Antibody Fv design against Chryseobacterium acetolactate synthase

This site on Chryseobacterium acetolactate synthase is highly charged: helices rich in arginine and lysine lie beside acidic residues and a few aliphatic ones. A binder has to compensate for the water it displaces from these groups while finding surfaces to pack against. All structures and binding outcomes here are computational predictions, and none comes from an experiment.

Target sequence: MKTEHKEYTITAYTEDYFGLISRINAIFSRRRISIQTFHVGPSETETVKKFIIVIRETEESVQKITRQMEKQVDVLEVHYHKNPHFTAMEYAS

Starting Fv: VH: EVQLVESGGGLVQPGGSLRLSCAASGFTISNYHMNWVRQAPGKGLEWVSYINRSNGKKYYADSVKGRFTISRDNAKNSLYLQMNSLRAEDTAVYYCARQETDPYGPRLIDNFEYWGQGTLVTVSS VL: DIVMTQSPLSLPVTPGEPASISCRSSQSLLDNDGDTYLDWYLQKPGQSPQLLIYLASNRDSGVPDRFSGSGSGTDFTLKISRVEAEDVGVYYCMQSDDFYTFGQGTRLEIK

The predicted pose of the binder on its target:
Amino acid sequence: MKTEHKEYTITAYTEDYFGLISRINAIFSRRRISIQTFHVGPSETETVKKFIIVIRETEESVQKITRQMEKQVDVLEVHYHKNPHFTAMEYAS
Amino acid sequence: EVQLVESGGGLVQPGGSLRLSCAASGFTISNYHMNWVRQAPGKGLEWVSYINRSNGKKYYADSVKGRFTISRDNAKNSLYLQMNSLRAEDTAVYYCARQETDPYGPRLIDNFEYWGQGTLVTVSS
Amino acid sequence: DIVMTQSPLSLPVTPGEPASISCRSSQSLLDNDGDTYLDWYLQKPGQSPQLLIYLASNRDSGVPDRFSGSGSGTDFTLKISRVEAEDVGVYYCMQSDDFYTFGQGTRLEIK
């Protein structure tokens, strides 16, 4: 059975603190997931950072990553969506 | 002193409902992710449910999904488990457990340092 | 779900002798920096579980140094260098990589 990888955008909002970016990166690097795009910037709330992270994975993997972000990084909000313009590639699992 | 005290267990018939409570003292419950873990008599531990401290998202083990609801009342510093459509296999001691994380430390900690004494739920005809 | 399998399920030990408990996960829990989402708990008779080892190899505060944890990936071991009477109880491994799953437990008893 082959697993289908698609492109997902993860959006997360977190309180800013020293080491925040490094901790978020650790969630992905520990699972050997290559980040396609990593953006961090301001949100509408001055003390809250907005992260936009693009990866190419199975949906099951993305769901696991977002749950880990909630548990380990103490995000205020996290959600994801599938990018409509990415052609899926099939990989053996 | 951190303490967790479960209550609300008892005998109930299959198909029935119970609401478990976990009163927290020595800490503010809304500062921690909280969990329910159960143990059938003579059996091992099984994680049941989780509630996120920040966004209130709830997750459940497949064995209870759709039947159990975790909640908390920050004003009462208490955690709850509403159990509906109870089955014989739900017979267990139910523990509430405080999830330990260290979001500012060098390590990704995720474990249960503090547990209550448990409350027994018996589902029997 | 990640399934955790312990062996042995029953472990009779003579006091003063070593003991070793194995835990295997159905999926790799590997972490590139050596911190693995695998914990060990002890439940003494009549008590709630207590944390012994976190992140595969780190002793919790107050845990005697005769307890040690090791392993990575899918295979993990808890060792007790010299078993004492107070070590009696059921030992559980737990993964925290995707919520939580416990092993079946290993009952340690004094022969």

Residues are numbered sequentially along each chain, without an antibody numbering scheme. Each design is made from, and compared with, the best so far, called the baseline.

Design 1. Heavy-chain Ser54Tyr + light-chain Thr36Ala. Ser54, in CDR-H2, hydrogen-bonds to target Asp74; Thr36, in CDR-L1, has no persistent contact. The pair is predicted to improve binding and becomes the baseline. Tyr54 lies against target Leu76, heavy-chain Arg53 switches its salt bridge from target Asp74 to Glu15, and Ala36 stays unengaged. Aromatic packing plausibly helps, though neither mutation is tested alone.

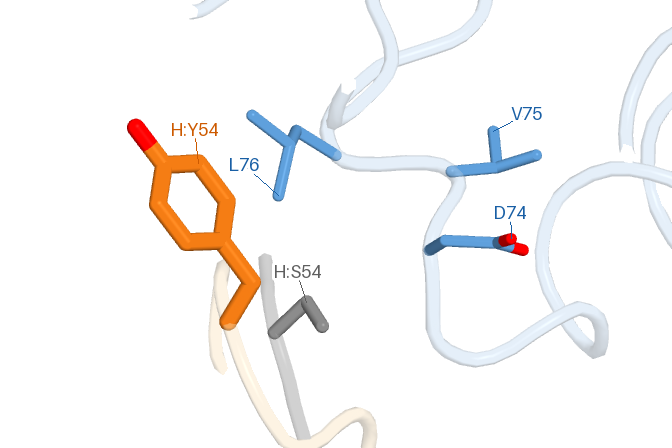
Heavy-chain Ser54Tyr, old side chain gray and new orange, with target Asp74, Val75 and Leu76 in blue. Here and below, any dashes link polar atoms that lie close in one sampled model; the discussion ignores those that don't recur across predictions.

Design 2. Heavy-chain Gln99Glu + Pro106Asn, both in CDR-H3. Gln99 hydrogen-bonds to the target Lys71 backbone; Pro106 has no lasting contact. Predicted affinity is far lower, and no reliable pose emerges. Glutamate lacks glutamine's hydrogen-bond donor, and losing proline may loosen the loop.

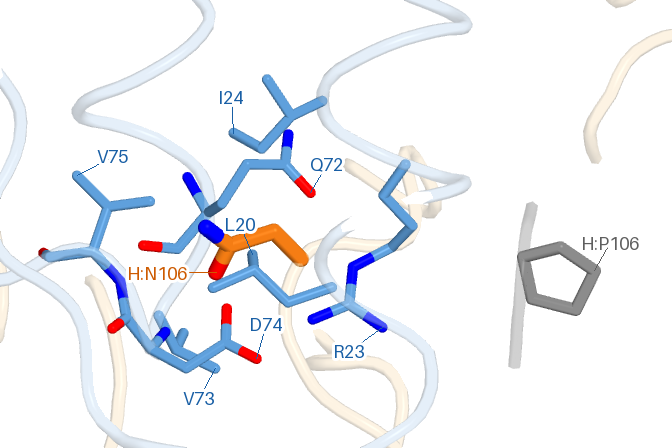
Heavy-chain Pro106Asn overlaid on the baseline pose, with target Arg23, Gln72 and Val73.

Design 3. Heavy-chain Tyr50Arg + light-chain Asn32Leu. Tyr50, in CDR-H2, grazes target Glu70 and Lys71; Asn32, in CDR-L1, grazes target Ser29 and Arg30. The design comes out far behind in the prediction, its placement uncertain. Repulsion between arginine and Lys71 is one possible cause, leucine in polar surroundings another.

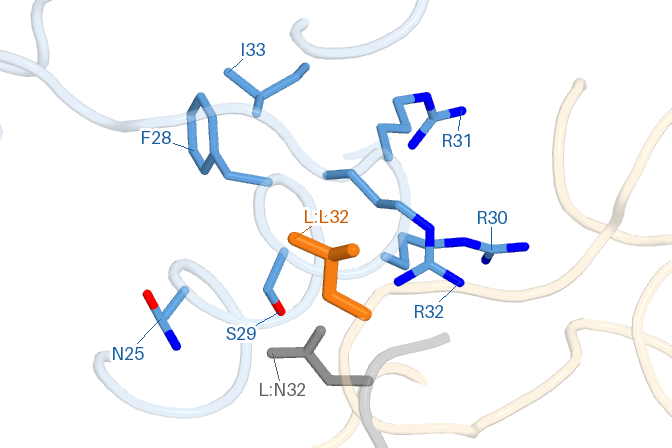
Light-chain Asn32Leu overlaid on the baseline pose, with target Ser29, Arg30 and Arg32.

Design 4. Heavy-chain His33Asn + light-chain Tyr100Pro. His33, in CDR-H1, hydrogen-bonds to the target backbone at Glu70 and Lys71 and rests against Lys71 and Val73. Tyr100, in CDR-L3, also contacts Lys71. The predicted effect is negative. The pose shifts, Asn33 only brushes Lys71, and Pro100 disengages, suggesting a cost to removing the rings around this lysine.

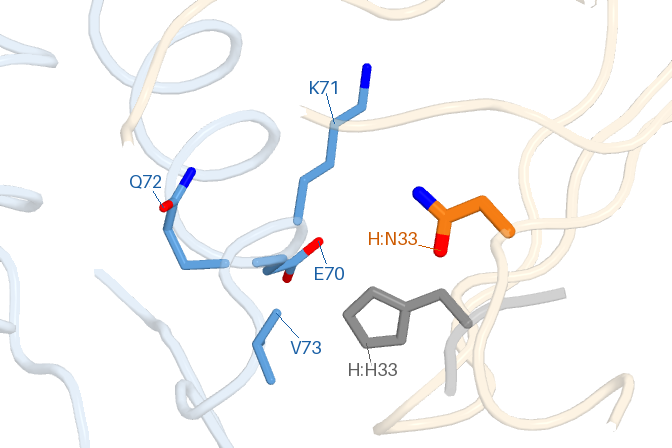
Heavy-chain His33Asn with target Glu70, Lys71 and Val73.

Design 5. Heavy-chain Tyr50Arg + Pro103Gly. Tyr50 lightly contacts target Glu70 and Lys71; Pro103, in CDR-H3, skims target Tyr17 and Arg23. This is predicted to be severely damaging. Without a dependable pose the cause is unclear, although Arg50 is shared with design 3.

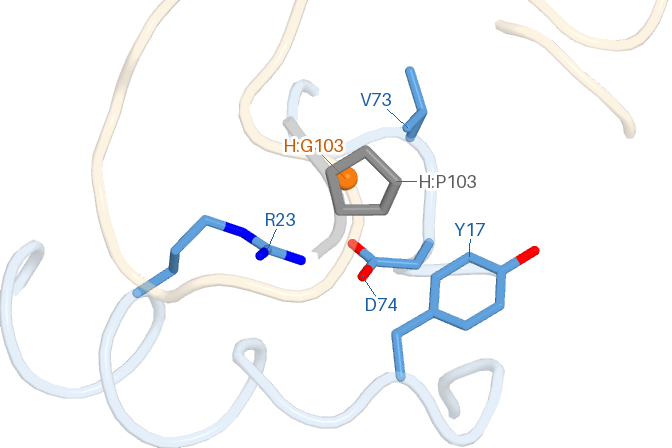
Heavy-chain Pro103Gly overlaid on the baseline pose, with target Tyr17 and Arg23.

Design 6. Heavy-chain Asp110Gly + light-chain Asp97Glu. Asp110, in CDR-H3, forms a salt bridge with target Lys71; Asp97, in CDR-L3, pairs with target Arg31 and bonds through its backbone to target Gln68. Predicted affinity is much lower, with no trustworthy pose. Removing the lysine's counter-charge may be costly, and the longer glutamate may fit poorly.

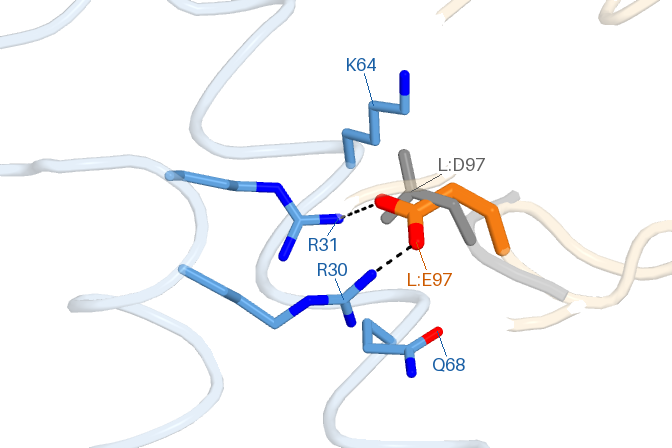
Light-chain Asp97Glu with target Arg31, Lys64 and Gln68.

Design 7. Heavy-chain His33Asn + Pro103Val. His33 engages target Glu70, Lys71 and Val73, while Pro103 just reaches target Tyr17 and Arg23. The mutations are predicted to impair binding. Asn33 keeps only the Lys71 backbone bond, and Val103 remains as peripheral as proline. Lost histidine contacts seem the likelier explanation.

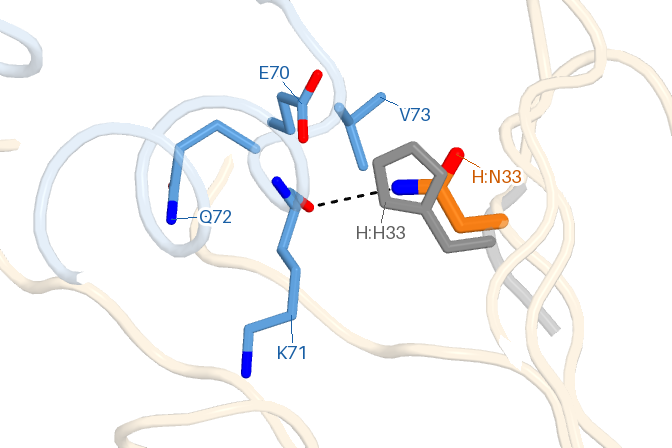
Heavy-chain His33Asn with target Glu70 through Val73.

Design 8. Heavy-chain Leu108Met + light-chain Tyr100Val. Leu108, in CDR-H3, sits against target Arg23 and Ile27, and Tyr100 against target Lys71. The predicted effect is strongly negative, and the binding geometry is unresolved. Either flexible methionine or short valine could weaken the packing.

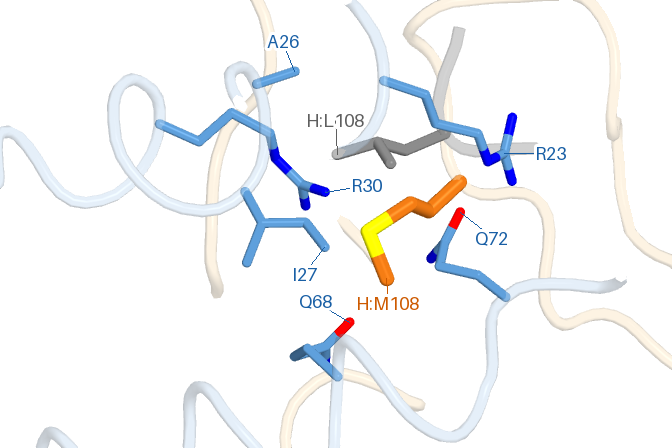
Heavy-chain Leu108Met with target Arg23, Ala26 and Ile27.

Design 9. Heavy-chain Leu108Val + light-chain Asp98Asn. Leu108 contacts target Arg23 and Ile27; Asp98, in CDR-L3, forms a salt bridge with target Arg67. In the prediction this falls far behind, without a credible pose. Shortening a hydrophobic contact and neutralizing an acid may both contribute.

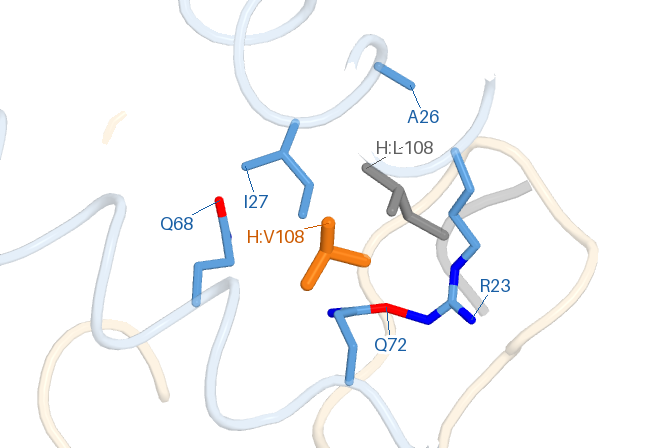
Heavy-chain Leu108Val with target Arg23, Ala26 and Ile27.

Design 10. Heavy-chain His33Tyr + Pro103Gly. His33 bonds to the target backbone and covers Lys71 and Val73; Pro103 grazes target Tyr17 and Arg23. The pair is predicted to be tolerated, with binding about unchanged, so the baseline stays. Tyr33 preserves the Glu70 backbone bond and Lys71 packing, while the Gly103 backbone bonds to Arg23. Another ring may replace histidine better than asparagine does.

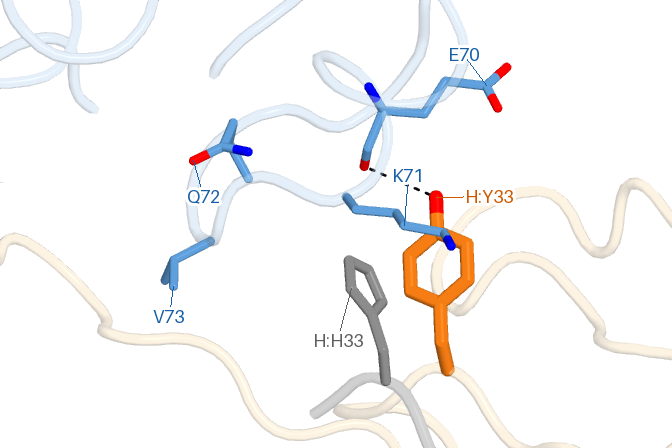
Heavy-chain His33Tyr with target Glu70, Lys71 and Val73.

Design 11. Light-chain Asn32His + Tyr100Trp. Asn32 brushes target Ser29 and Arg30, and Tyr100 lies along target Lys71. Binding is predicted to be greatly impaired. No reliable structure shows why, though either larger side chain might crowd the interface.

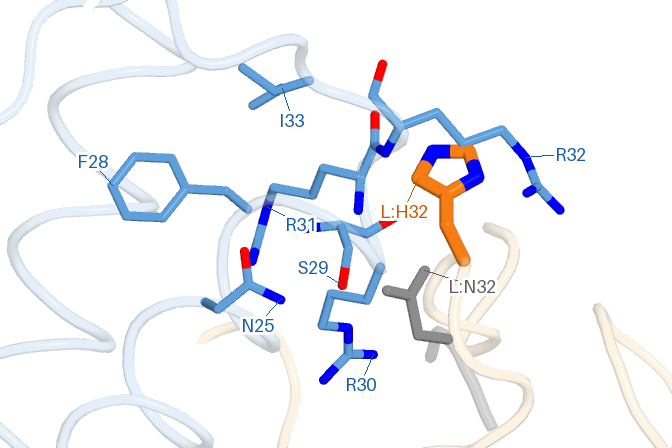
Light-chain Asn32His overlaid on the baseline pose, with target Ser29, Arg30 and Arg32.

Design 12. Heavy-chain Tyr54Leu + Asp110Tyr. Tyr54 covers target Leu76, and Asp110 pairs with target Lys71. Predicted affinity is lower. Leu54 still meets Leu76, while Tyr110 packs against target Gln68 and Lys71 and hydrogen-bonds to Gln72 and the Gln68 backbone. These contacts apparently cannot offset losing the salt bridge, the ring at position 54, or both.

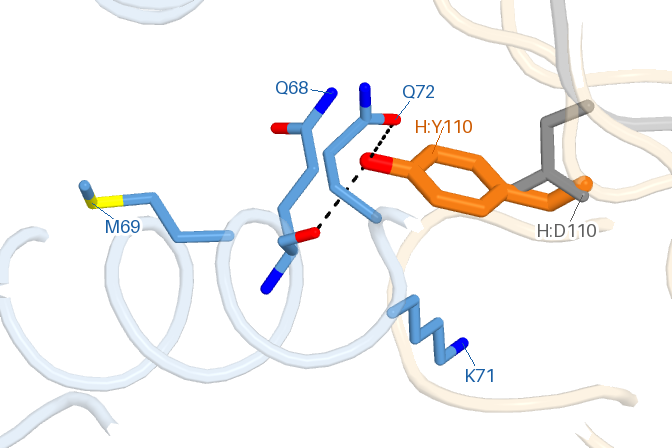
Heavy-chain Asp110Tyr with target Gln68, Lys71 and Gln72.

Design 13. Heavy-chain Pro103Tyr + Leu108Ser. Pro103 skims target Tyr17 and Arg23; Leu108 rests on target Arg23 and Ile27. The design comes out behind in the prediction. Tyr103 gains packing with target Val73 and Asp74, but Ser108 only grazes target Arg23 and Gln72. Uncovering Ile27 probably outweighs the gain.

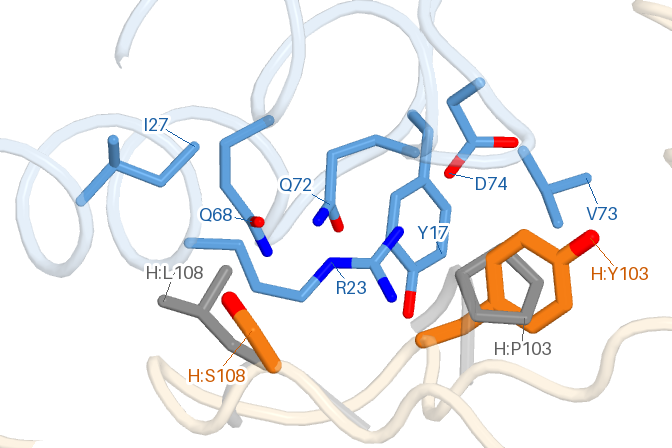
Heavy-chain Pro103Tyr + Leu108Ser with target Arg23, Ile27, Val73 and Asp74.

Design 14. Heavy-chain Tyr50Arg + Tyr104Asn. Tyr50 borders target Glu70 and Lys71; Tyr104, in CDR-H3, has no stable contact in the baseline. The combination is predicted to be highly damaging and gives no dependable pose. Arg50 has now fared this way with three different partners, which casts suspicion on it without isolating it.

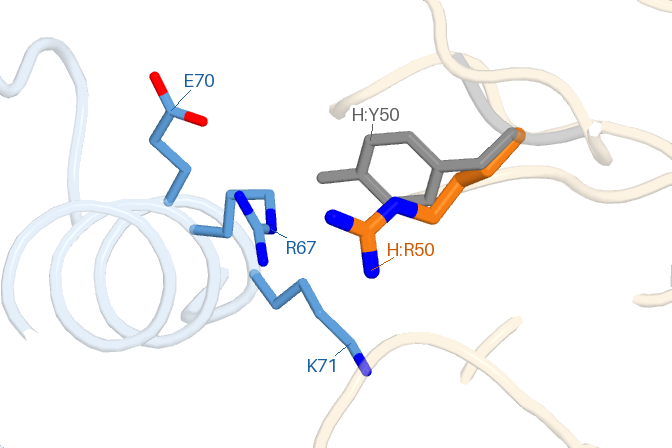
Heavy-chain Tyr50Arg overlaid on the baseline pose, with target Arg67, Glu70 and Lys71.

Design 15. Light-chain Leu30Arg + Tyr37Leu, both in CDR-L1. Leu30 has no persistent contact, and Tyr37 leans on target Arg30. The pair is predicted to be advantageous and joins the baseline. Leu37 keeps that packing. The new arginine bonds through its backbone to target Arg30 and lies against target Arg30 and Arg31. This added contact may outweigh its closeness to the like charge of Arg31, but the two mutations' effects cannot be separated.

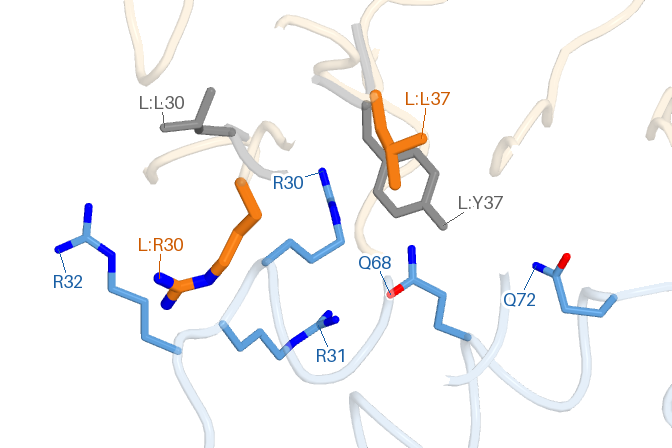
Light-chain Leu30Arg + Tyr37Leu with target Arg30, Arg31 and Arg32.

Design 16. Heavy-chain Asn52Leu + Tyr54Trp, both in CDR-H2. Asn52 hydrogen-bonds to the target Glu70 backbone, and Tyr54 contacts target Leu76. Predicted affinity is higher, and both mutations are kept. Leu52 packs against Glu70, while Trp54 spans target Glu15 and Leu76 and hydrogen-bonds to the Val73 backbone. Broader packing and this new bond plausibly repay the hydrogen bonds lost at position 52 and elsewhere.

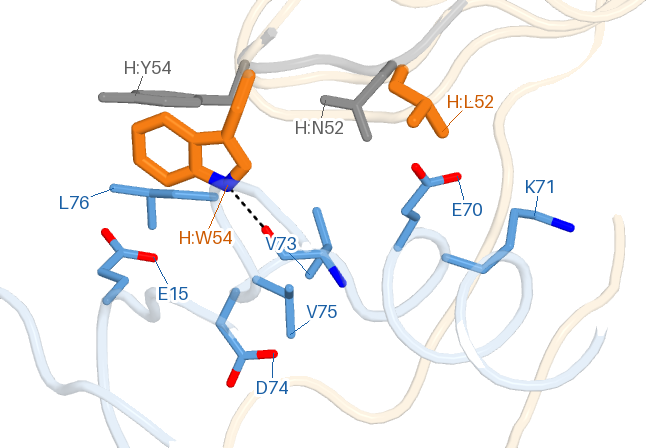
Heavy-chain Asn52Leu + Tyr54Trp with target Glu15, Glu70, Val73 and Leu76.

Design 16 is the best overall and comes out far ahead of the start in the prediction, with moderate confidence in its modelled interface. It carries heavy-chain Asn52Leu + Ser54Trp and light-chain Leu30Arg + Thr36Ala + Tyr37Leu.

Final Fv: VH: EVQLVESGGGLVQPGGSLRLSCAASGFTISNYHMNWVRQAPGKGLEWVSYILRWNGKKYYADSVKGRFTISRDNAKNSLYLQMNSLRAEDTAVYYCARQETDPYGPRLIDNFEYWGQGTLVTVSS VL: DIVMTQSPLSLPVTPGEPASISCRSSQSLRDNDGDALLDWYLQKPGQSPQLLIYLASNRDSGVPDRFSGSGSGTDFTLKISRVEAEDVGVYYCMQSDDFYTFGQGTRLEIK

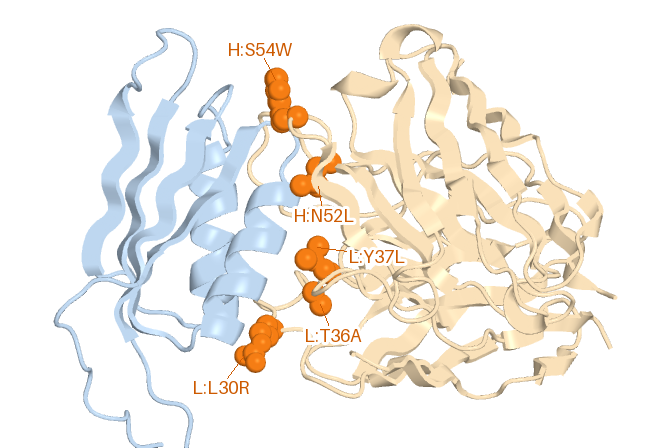
The final complex, target pale blue and binder pale orange, with side chains that differ from the start as orange spheres.

The predictions favor a binder that surrounds target Lys71 with rings (heavy-chain His33 and Tyr50, light-chain Tyr100), an acid (heavy-chain Asp110) and a donor for its backbone (heavy-chain Gln99). Complementary charges flank this center: light-chain Asp97 and Asp98 meet target Arg30 and Arg67, and heavy-chain Arg53 and Lys57 meet target Glu15 and Glu70.

For packing, they favor heavy-chain leucine 108 over target Ile27 and a large aromatic at heavy-chain 54 over target Leu76, accompanied by leucine at 52. Light-chain Arg30 and Leu37 together suit the surface around target Arg30 and Arg31.

Because mutations always come in pairs, the warnings are inferences. The predictions argue against arginine at heavy-chain 50, asparagine at heavy-chain 33, replacing heavy-chain Leu108 or light-chain Tyr100, and removing the acids that face target Lys71 and Arg67.